# Mutations in an antibody Fv designed against a DUF4176 domain-containing protein

The target is a DUF4176 domain-containing protein from Erysipelotrichales, and the sequence used may represent a single domain. The site is mostly loop, with some helix, and displays several tyrosines among polar and charged residues.

Target sequence: MLKEGTMVYFLMNGYVMSGQIMNVEGNEKEYTFSIEGYSGCEGPHVIYSNQIHYTVFLSQQEAEKYKDNPQMYLAAYC

Starting Fv: VH: EVQLQQSGPELVKPGASVKMSCKASGYTSDLYRFNWVKQSHGKSLEWIGRIENIDDDTFYNQKFKGKATLTVDKSSRTAHMELRSLTSADSALYFCVRADPPDGLAMQYWGQGTTVTVSS VL: DILLTQSPAILSVSPGERVSFSCRASQSVNMFLHWYQQRTNGSPRLVIKYASTLESGIPSRFSGSGSGTDFTLSINSVESEDIADYYCQQSLKTPTTFGGGTKLEIK

In silico complex, binder last:
């Protein structure tokens, strides 16, 4: 389970973006969170823990692997 | 480009346990998830759980917690599922299913299935 | 758990007709909804991923649409090889769940 304030990375318009997670709700195996300052969707984007490594990444290097894979772009899932 | 080969059919008695395997071959990602899916004779599909290669983290459908145990042998790229305390309700076709980035939330690669028959 | 309801249970059509398969989720799954084809005695095969993306190797007559709670799989001109059961699956929330399936028959 990621802790509040953990830095995460995501792809937007072909660029790697980053932000701290907030509003962590749930349990160790299944939780939701949002990213501080992310406004790619109308209102707060609720992100599910299943999306970690598949639209939200734990390093800039991990995110950059998927710059050419639009299915890995977080904003596609608003 | 990933191929999954499952172990052969199992005929077992009530109360026994069975351990089946799923070997991955072909190109594989550094990050992968092995899922297991039960298909009953009425064709319904039920997700049993998954094991991820990072820290061997496991996620179970609550319905199968205590029934199924998932492990992976990273050196042989082989996932295992053990079913315990078998009853006739456990007679089914069991698939291993693998998901790799960039499509890791879809169930992209399916094994051929392992048939488990629990004799009464 | 997120319930996926597929309708109808059986689609019976003539060759060359357009068909649509419905999948309705009990709560939003965003676009984390995938479609599978299973022929008699076969393993499920991914057809459409992430609601609308065609899987490599699947004929272009297959398409998917929808988001949130209402999803559609379509075949714009049905062929005899398309006789199968079709399942939707959501991957947003644990436990991942499948619909009950729709059987496609050719008249």
């Amino acid at each position: 389970m990621l802790k509040e304030g953990t830095m995460v990375y995501f792809l937007m318009n072909g660029y790697v973006m980053s932000g701290q997670i907030m509003n962590v709700e749930g349990n160790e195996k299944e939780y939701t969170f949002s990213i501080e300052g992310y406004s790619g969707c109308e209102g707060p984007h609720v992100i599910y823990s299943n999306q970690i490594h598949y639209t939200v990444f734990l390093s800039q290097q991990e995110a950059e692997k998927y710059k050419d894979n639009p299915q890995m772009y977080l904003a596609a899932y608003c | 480009e990933v191929q999954l080969q499952q172990s052969g059919p199992e005929l077992v008695k009530p109360g026994a346990s069975v351990k089946m395997s799923c070997k991955a071959s072909g190109y594989t990602s550094d990050l992968y998830r092995f899922n297991w899916v039960k298909q009953s004779h009425g064709k319904s599909l039920e997700w049993i759980g998954r094991i991820e290669n990072i820290d061997d983290d496991t996620f179970y459908n609550q319905k199968f917690k205590g029934k199924a145990t998932l492990t992976v042998d990273k050196s042989s790229r082989t996932a295992h599922m053990e079913l315990r305390s078998l009853t006739s309700a456990d007679s089914a076709l069991y698939f291993c299913v693998r998901a790799d980035p960039p499509d890791g939330l879809a169930m992209q690669y399916w094994g051929q299935g392992t048939t488990v028959t629990v004799s009464s | 758990d997120i319930l996926l309801t597929q309708s109808p249970a059986i689609l019976s059509v003539s060759p060359g007709e357009r068909v649509s398969f419905s999948c309705r989720a009990s709560q939003s799954v965003n676009m984390f909804l995938h479609w599978y084809q299973q022929r008699t005695n076969g393993s499920p095969r991914l057809v459409i991923k992430y609601a609308s993306t065609l899987e490599s190797g699947i004929p272009s007559r297959f398409s998917g649409s929808g988001s949130g709670t209402d999803f559609t799989l379509s075949i714009n001109s049905v062929e005899s090889e398309d006789i199968a059961d079709y399942y939707c699956q959501q991957s947003l929330k644990t436990p991942t769940t499948f619909g009950g399936g729709t059987k496609l028959e050719i008249k």

The prefixes H: and L: mark the binder's heavy and light chains, and unprefixed residues belong to the target. Numbering is sequential along each chain. All structures, and all gains or losses in binding, are computed rather than measured.

Initially, the heavy chain meets Lys29, Asn50, His53, Tyr54 and the stretch from Tyr66 to Met72, while the light chain centres on Tyr48, Asn50 and Tyr77. Each mutant is made from and compared with the baseline, the best design so far.

## H: proline 102 to isoleucine

H:Pro102, in CDR-H3, rests against Tyr66, Asn69 and Met72. There is reason to expect that isoleucine makes binding much weaker. The mutant yields no reliable model of the complex. Proline's ring restrains the backbone and may hold a turn that a branched side chain cannot maintain.

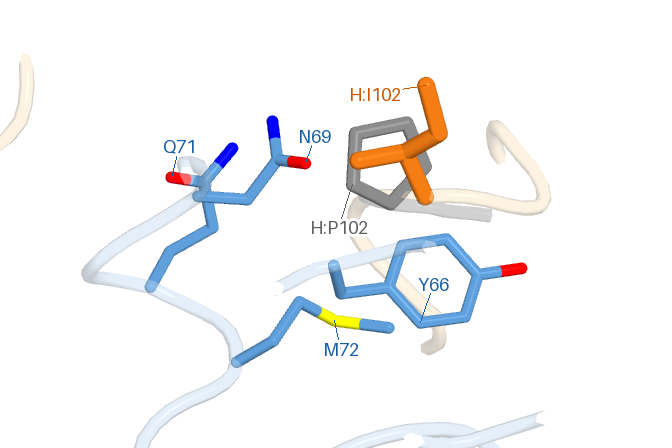
H: proline 102 to isoleucine, overlaid on the baseline pose near Tyr66, Asn69, Gln71 and Met72, with the old side chain gray, the new one orange and target residues blue. Here and below, any dashes link polar atoms that lie close in one sampled model; the discussion ignores those that don't recur across predictions.

## L: leucine 92 to histidine

L:Leu92, in CDR-L3, lies against Tyr48 and hydrogen-bonds through its backbone to Asn50. With histidine, predicted affinity falls below the baseline. Both contacts persist, and H:Ile54 gains His53 and L:Ser91 a backbone bond to Asn50, but H:Pro102 loses Tyr66. The polar imidazole may suit Tyr48 less well than a hydrophobic group.

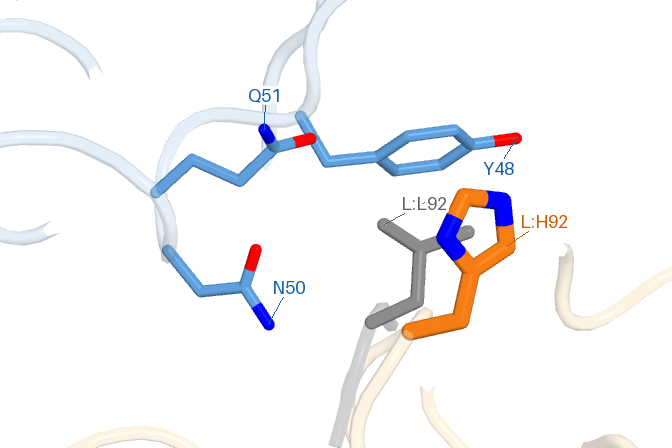
L: leucine 92 to histidine, with Tyr48, Asn50 and Gln51.

## L: methionine 31 to lysine

L:Met31, in CDR-L1, contacts Tyr77. Lysine is a predicted winner and enters the baseline. It still lies on Tyr77, while elsewhere H:Asp30 forms a salt bridge with Lys65 and H:Pro102 leaves Tyr66. Lysine's methylenes can plausibly replace methionine against the ring while its charged tip stays solvated, although the contacts do not clearly explain the gain.

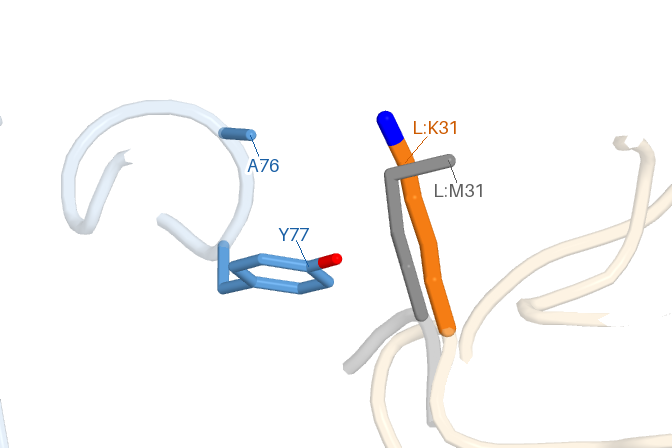
L: methionine 31 to lysine, with Ala76 and Tyr77.

## H: threonine 58 to alanine

H:Thr58, in CDR-H2, makes a backbone hydrogen bond to Lys29. Alanine is expected to weaken binding. The bond disappears, leaving only a glancing contact. Threonine favors an extended backbone, so it may help orient the main chain toward Lys29.

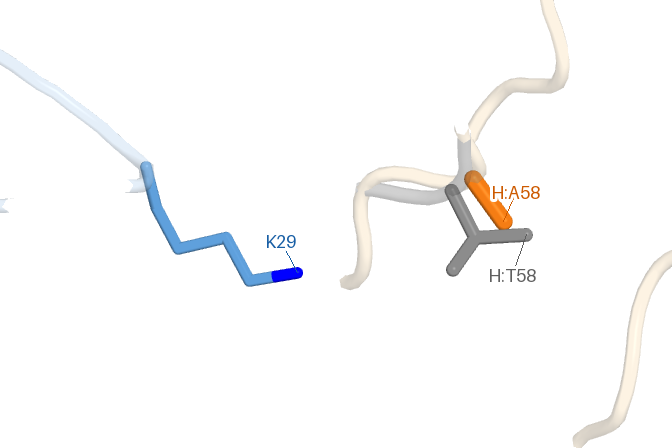
H: threonine 58 to alanine, with Lys29.

## L: asparagine 30 to arginine

L:Asn30, in CDR-L1, sits against Tyr77 and hydrogen-bonds to its backbone. With arginine, computed affinity drops far below the baseline. The longer side chain instead bonds to the Val46 backbone and touches Cys78. L:Thr94 gains packing with Glu30, but L:Lys31 loses Tyr77. Arginine appears to overshoot, loosening the loop's hold on that tyrosine.

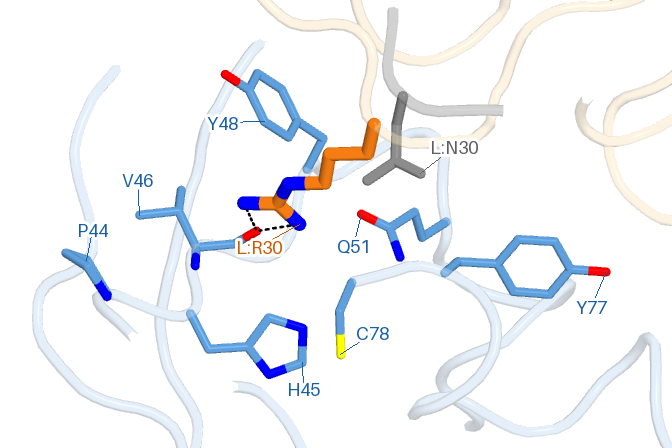
L: asparagine 30 to arginine, with nearby residues including Val46, Tyr77 and Cys78.

## H: proline 101 to alanine

H:Pro101, in CDR-H3, touches Tyr54 and Tyr66. The prediction makes alanine a winner, and it is carried forward. H:Ala101 keeps only Tyr66, but H:Leu31 now reaches Tyr54, and H:Arg33 hydrogen-bonds to Asn50, including its backbone. The H:Asp30 salt bridge is lost, as are the backbone bonds from L:Leu92 to Asn50 and L:Thr94 to Glu30. A methyl group may be enough to anchor the loop on Tyr66 while letting CDR-H1 settle closer.

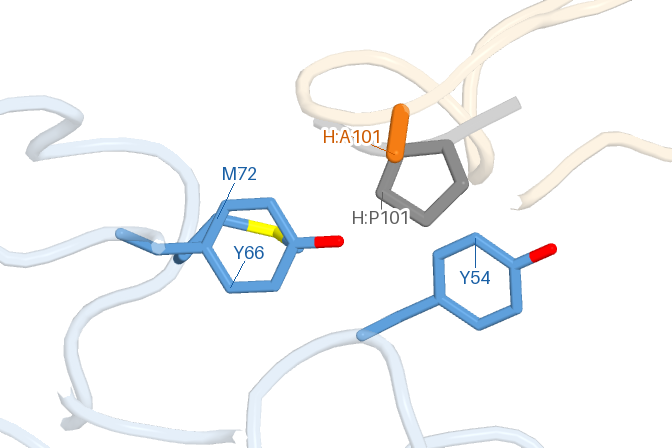
H: proline 101 to alanine, with Tyr54, Tyr66 and Met72.

## H: tyrosine 32 to asparagine, H: arginine 50 to glycine and H: proline 102 to isoleucine

H:Tyr32 (CDR-H1) grazes Tyr54, H:Arg50 (CDR-H2) hydrogen-bonds to Asn50, and H:Pro102 now lies against Asn69, Gln71 and Met72. Together, the mutations are expected to make binding much weaker. No dependable pose emerges. The isoleucine was similarly disruptive alone in an earlier background and could suffice here, but the separate effects are unresolved.

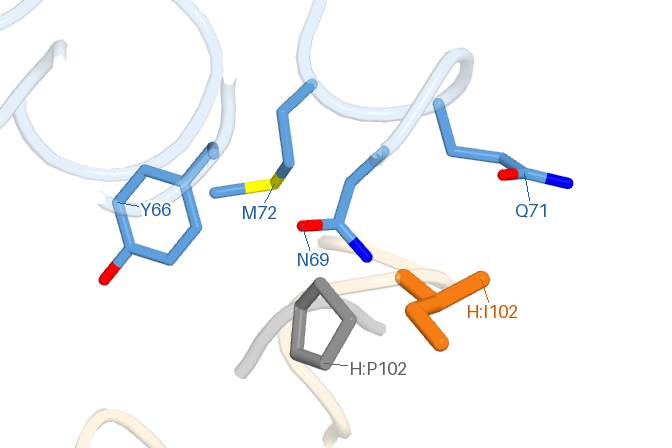
H: proline 102 to isoleucine, with Tyr66, Asn69, Gln71 and Met72.

## H: serine 29 to phenylalanine

H:Ser29, in CDR-H1, has no persistent contact with the target. With phenylalanine, predicted affinity is sharply reduced. The mutant cannot be placed on the target with confidence. Direct contacts offer no explanation, though the bulky ring might reshape the loop that presents H:Leu31 and H:Arg33.

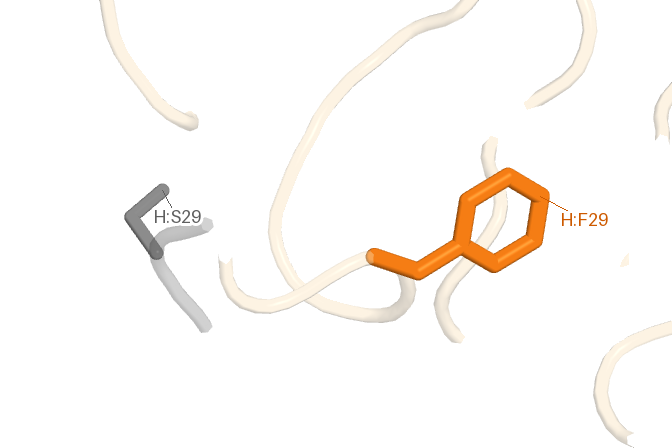
H: serine 29 to phenylalanine, overlaid on the baseline pose, with no target residue near enough to draw.

## H: arginine 50 to serine

H:Arg50 hydrogen-bonds to Asn50. Serine comes out as a predicted loser. It makes no lasting target contact, and H:Arg33 also loses its bonds to Asn50. H:Pro102 trades Gln71 for Tyr66, while the H:Asp30 salt bridge and the L:Leu92 backbone bond return. Serine is probably too short to support the polar network around Asn50.

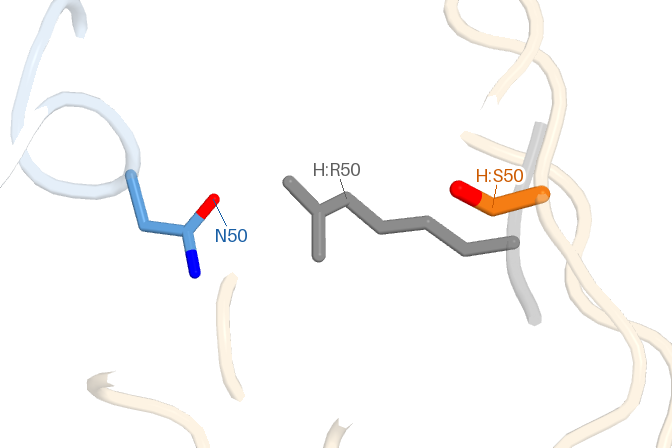
H: arginine 50 to serine, with Asn50.

## H: glutamate 52 to arginine, H: glycine 104 to aspartate and L: lysine 93 to arginine

H:Glu52 (CDR-H2) and H:Gly104 (CDR-H3) only brush Tyr54, while L:Lys93 (CDR-L3) rests on Tyr48. The combination is expected to weaken binding greatly. It gives no credible bound structure. A charge reversal near Tyr54 or a side chain in place of glycine could each be disruptive, but no mutation is tested alone.

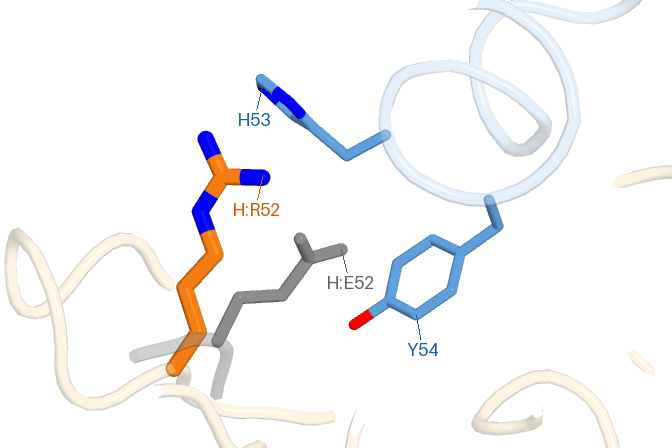
H: glutamate 52 to arginine, overlaid on the baseline pose near His53 and Tyr54.

## H: phenylalanine 34 to methionine, H: leucine 105 to phenylalanine and L: leucine 92 to phenylalanine

H:Phe34 (CDR-H1) makes no stable target contact, H:Leu105 (CDR-H3) touches Tyr54, and L:Leu92 touches Tyr48 and Gln51. Modelled affinity rises above the baseline, and all three mutations are retained.

H:Met34 likewise stays off the target. H:Phe105 spans Asn50, Gln51 and Tyr54, while L:Phe92 covers Tyr48, Ala75, Ala76 and Tyr77 and bonds to Asn50 through its backbone. H:Tyr32 gains a backbone bond to Tyr54, and L:Ser28 reaches Tyr77. H:Arg50 loses its bond to Asn50, H:Arg33 keeps only the one to that residue's backbone, and L:Phe32 leaves Gln51. Broader hydrophobic packing plausibly outweighs these losses, though no single mutation can be credited.

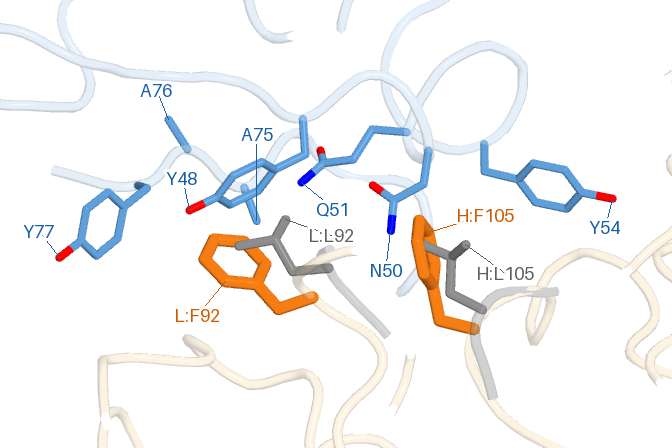
L: leucine 92 and H: leucine 105 to phenylalanine, with Tyr48, Asn50, Gln51, Tyr54, Ala75, Ala76 and Tyr77.

## H: arginine 33 to tyrosine

H:Arg33, in CDR-H1, lies along Tyr54 and hydrogen-bonds to the Asn50 backbone. Tyrosine is a heavy loser in the prediction. No trustworthy complex is obtained. A rigid, neutral ring probably cannot reproduce arginine's combination of reach, packing and hydrogen-bond donation.

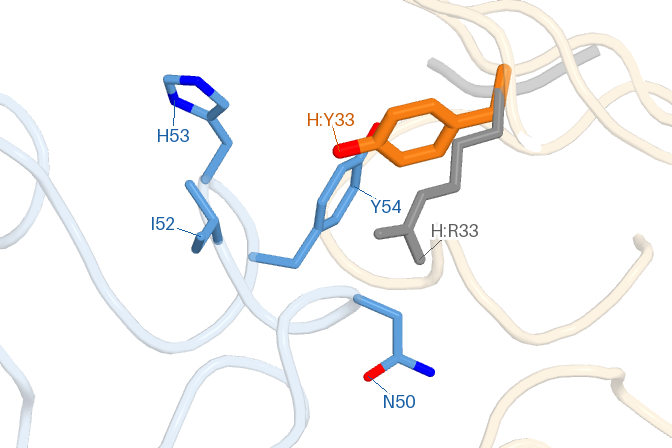
H: arginine 33 to tyrosine, overlaid on the baseline pose near Asn50, Ile52, His53 and Tyr54.

## H: tyrosine 32 to histidine

H:Tyr32 now hydrogen-bonds through its backbone to Tyr54. There is reason to expect much weaker binding with histidine. H:His32 only skims Tyr54, L:Gln27 loses a hydrogen bond to Tyr48, and L:Phe92 leaves Ala75. Since the original bond uses the main chain, the larger ring may act indirectly by bracing CDR-H1.

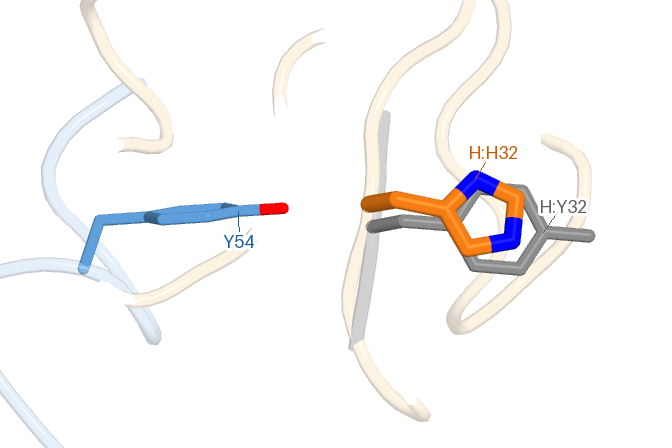
H: tyrosine 32 to histidine, with Tyr54.

## H: alanine 101 to glycine

H:Ala101 sits against Tyr66. With glycine, predicted affinity lies far below the baseline. The pose shifts, and H:Gly101 makes only marginal contact with Tyr54 and Met72. L:Tyr50 gains Tyr77, but L:Ser28 loses it, and the hydrogen bonds from L:Gln27 to Tyr48 and L:Lys31 to the Pro70 backbone break. Glycine removes the methyl anchor and probably leaves the loop too flexible.

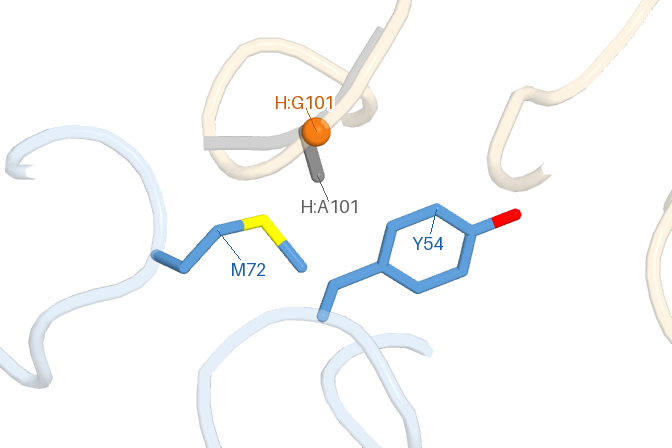
H: alanine 101 to glycine, with the baseline binder overlaid on the new pose near Tyr54 and Met72.

## H: arginine 33 to glutamine

H:Arg33 links the Tyr54 ring to the Asn50 backbone. Glutamine ranks as a predicted loser by a wide margin. H:Gln33 holds no consistent contact, H:Tyr32 loses its bond to Tyr54, and L:Phe92 leaves Ala75 and Ala76. Together with the tyrosine result, this suggests that hydrogen-bonding capacity is insufficient without arginine's length or charge.

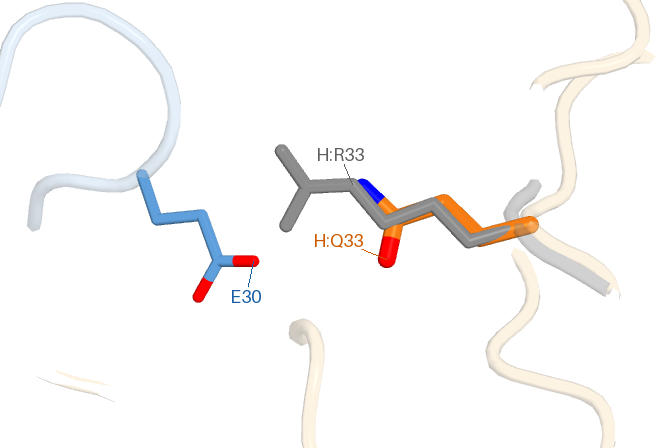
H: arginine 33 to glutamine, with the baseline binder overlaid on the new pose and Glu30 shown.

## Final design and target preferences

The best design carries L: methionine 31 to lysine, H: proline 101 to alanine, H: phenylalanine 34 to methionine, H: leucine 105 to phenylalanine and L: leucine 92 to phenylalanine. Its predicted binding is far better than that of the starting Fv, and its interface is modelled with confidence.

Final Fv: VH: EVQLQQSGPELVKPGASVKMSCKASGYTSDLYRMNWVKQSHGKSLEWIGRIENIDDDTFYNQKFKGKATLTVDKSSRTAHMELRSLTSADSALYFCVRADAPDGFAMQYWGQGTTVTVSS VL: DILLTQSPAILSVSPGERVSFSCRASQSVNKFLHWYQQRTNGSPRLVIKYASTLESGIPSRFSGSGSGTDFTLSINSVESEDIADYYCQQSFKTPTTFGGGTKLEIK

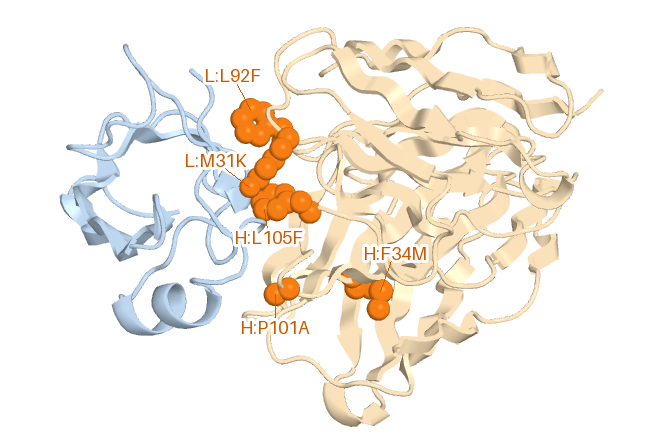
The final complex, with the target pale blue, the binder pale orange and side chains that differ from the start as orange spheres.

Around Asn50 and Tyr54, the predictions favor the long, charged H:Arg33, supported by the aromatic H:Tyr32. They also favor broad hydrophobic rings at H:105, over Asn50, Gln51 and Tyr54, and at L:92, between Tyr48 and Tyr77, although these were tested only together and with H:Met34.

From Tyr66 to Met72, the preferred CDR-H3 has a methyl group at H:101 and proline at H:102, with H:Asp103 bonding to Gln71. Lys29 is held by the H:Asp57 salt bridge, H:Phe59 packing and the backbone of H:Thr58, where threonine is preferred to alanine. CDR-L1 fares better with the short asparagine at L:30 and with lysine at L:31, which ends up bonding to the Pro70 backbone.

The predictions argue against glycine at H:101, isoleucine at H:102, tyrosine or glutamine at H:33, histidine at H:32 or L:92, and arginine at L:30. They also disfavor shortening H:Arg50 or enlarging H:Ser29 to phenylalanine, even though neither residue steadily contacts the target in the final model.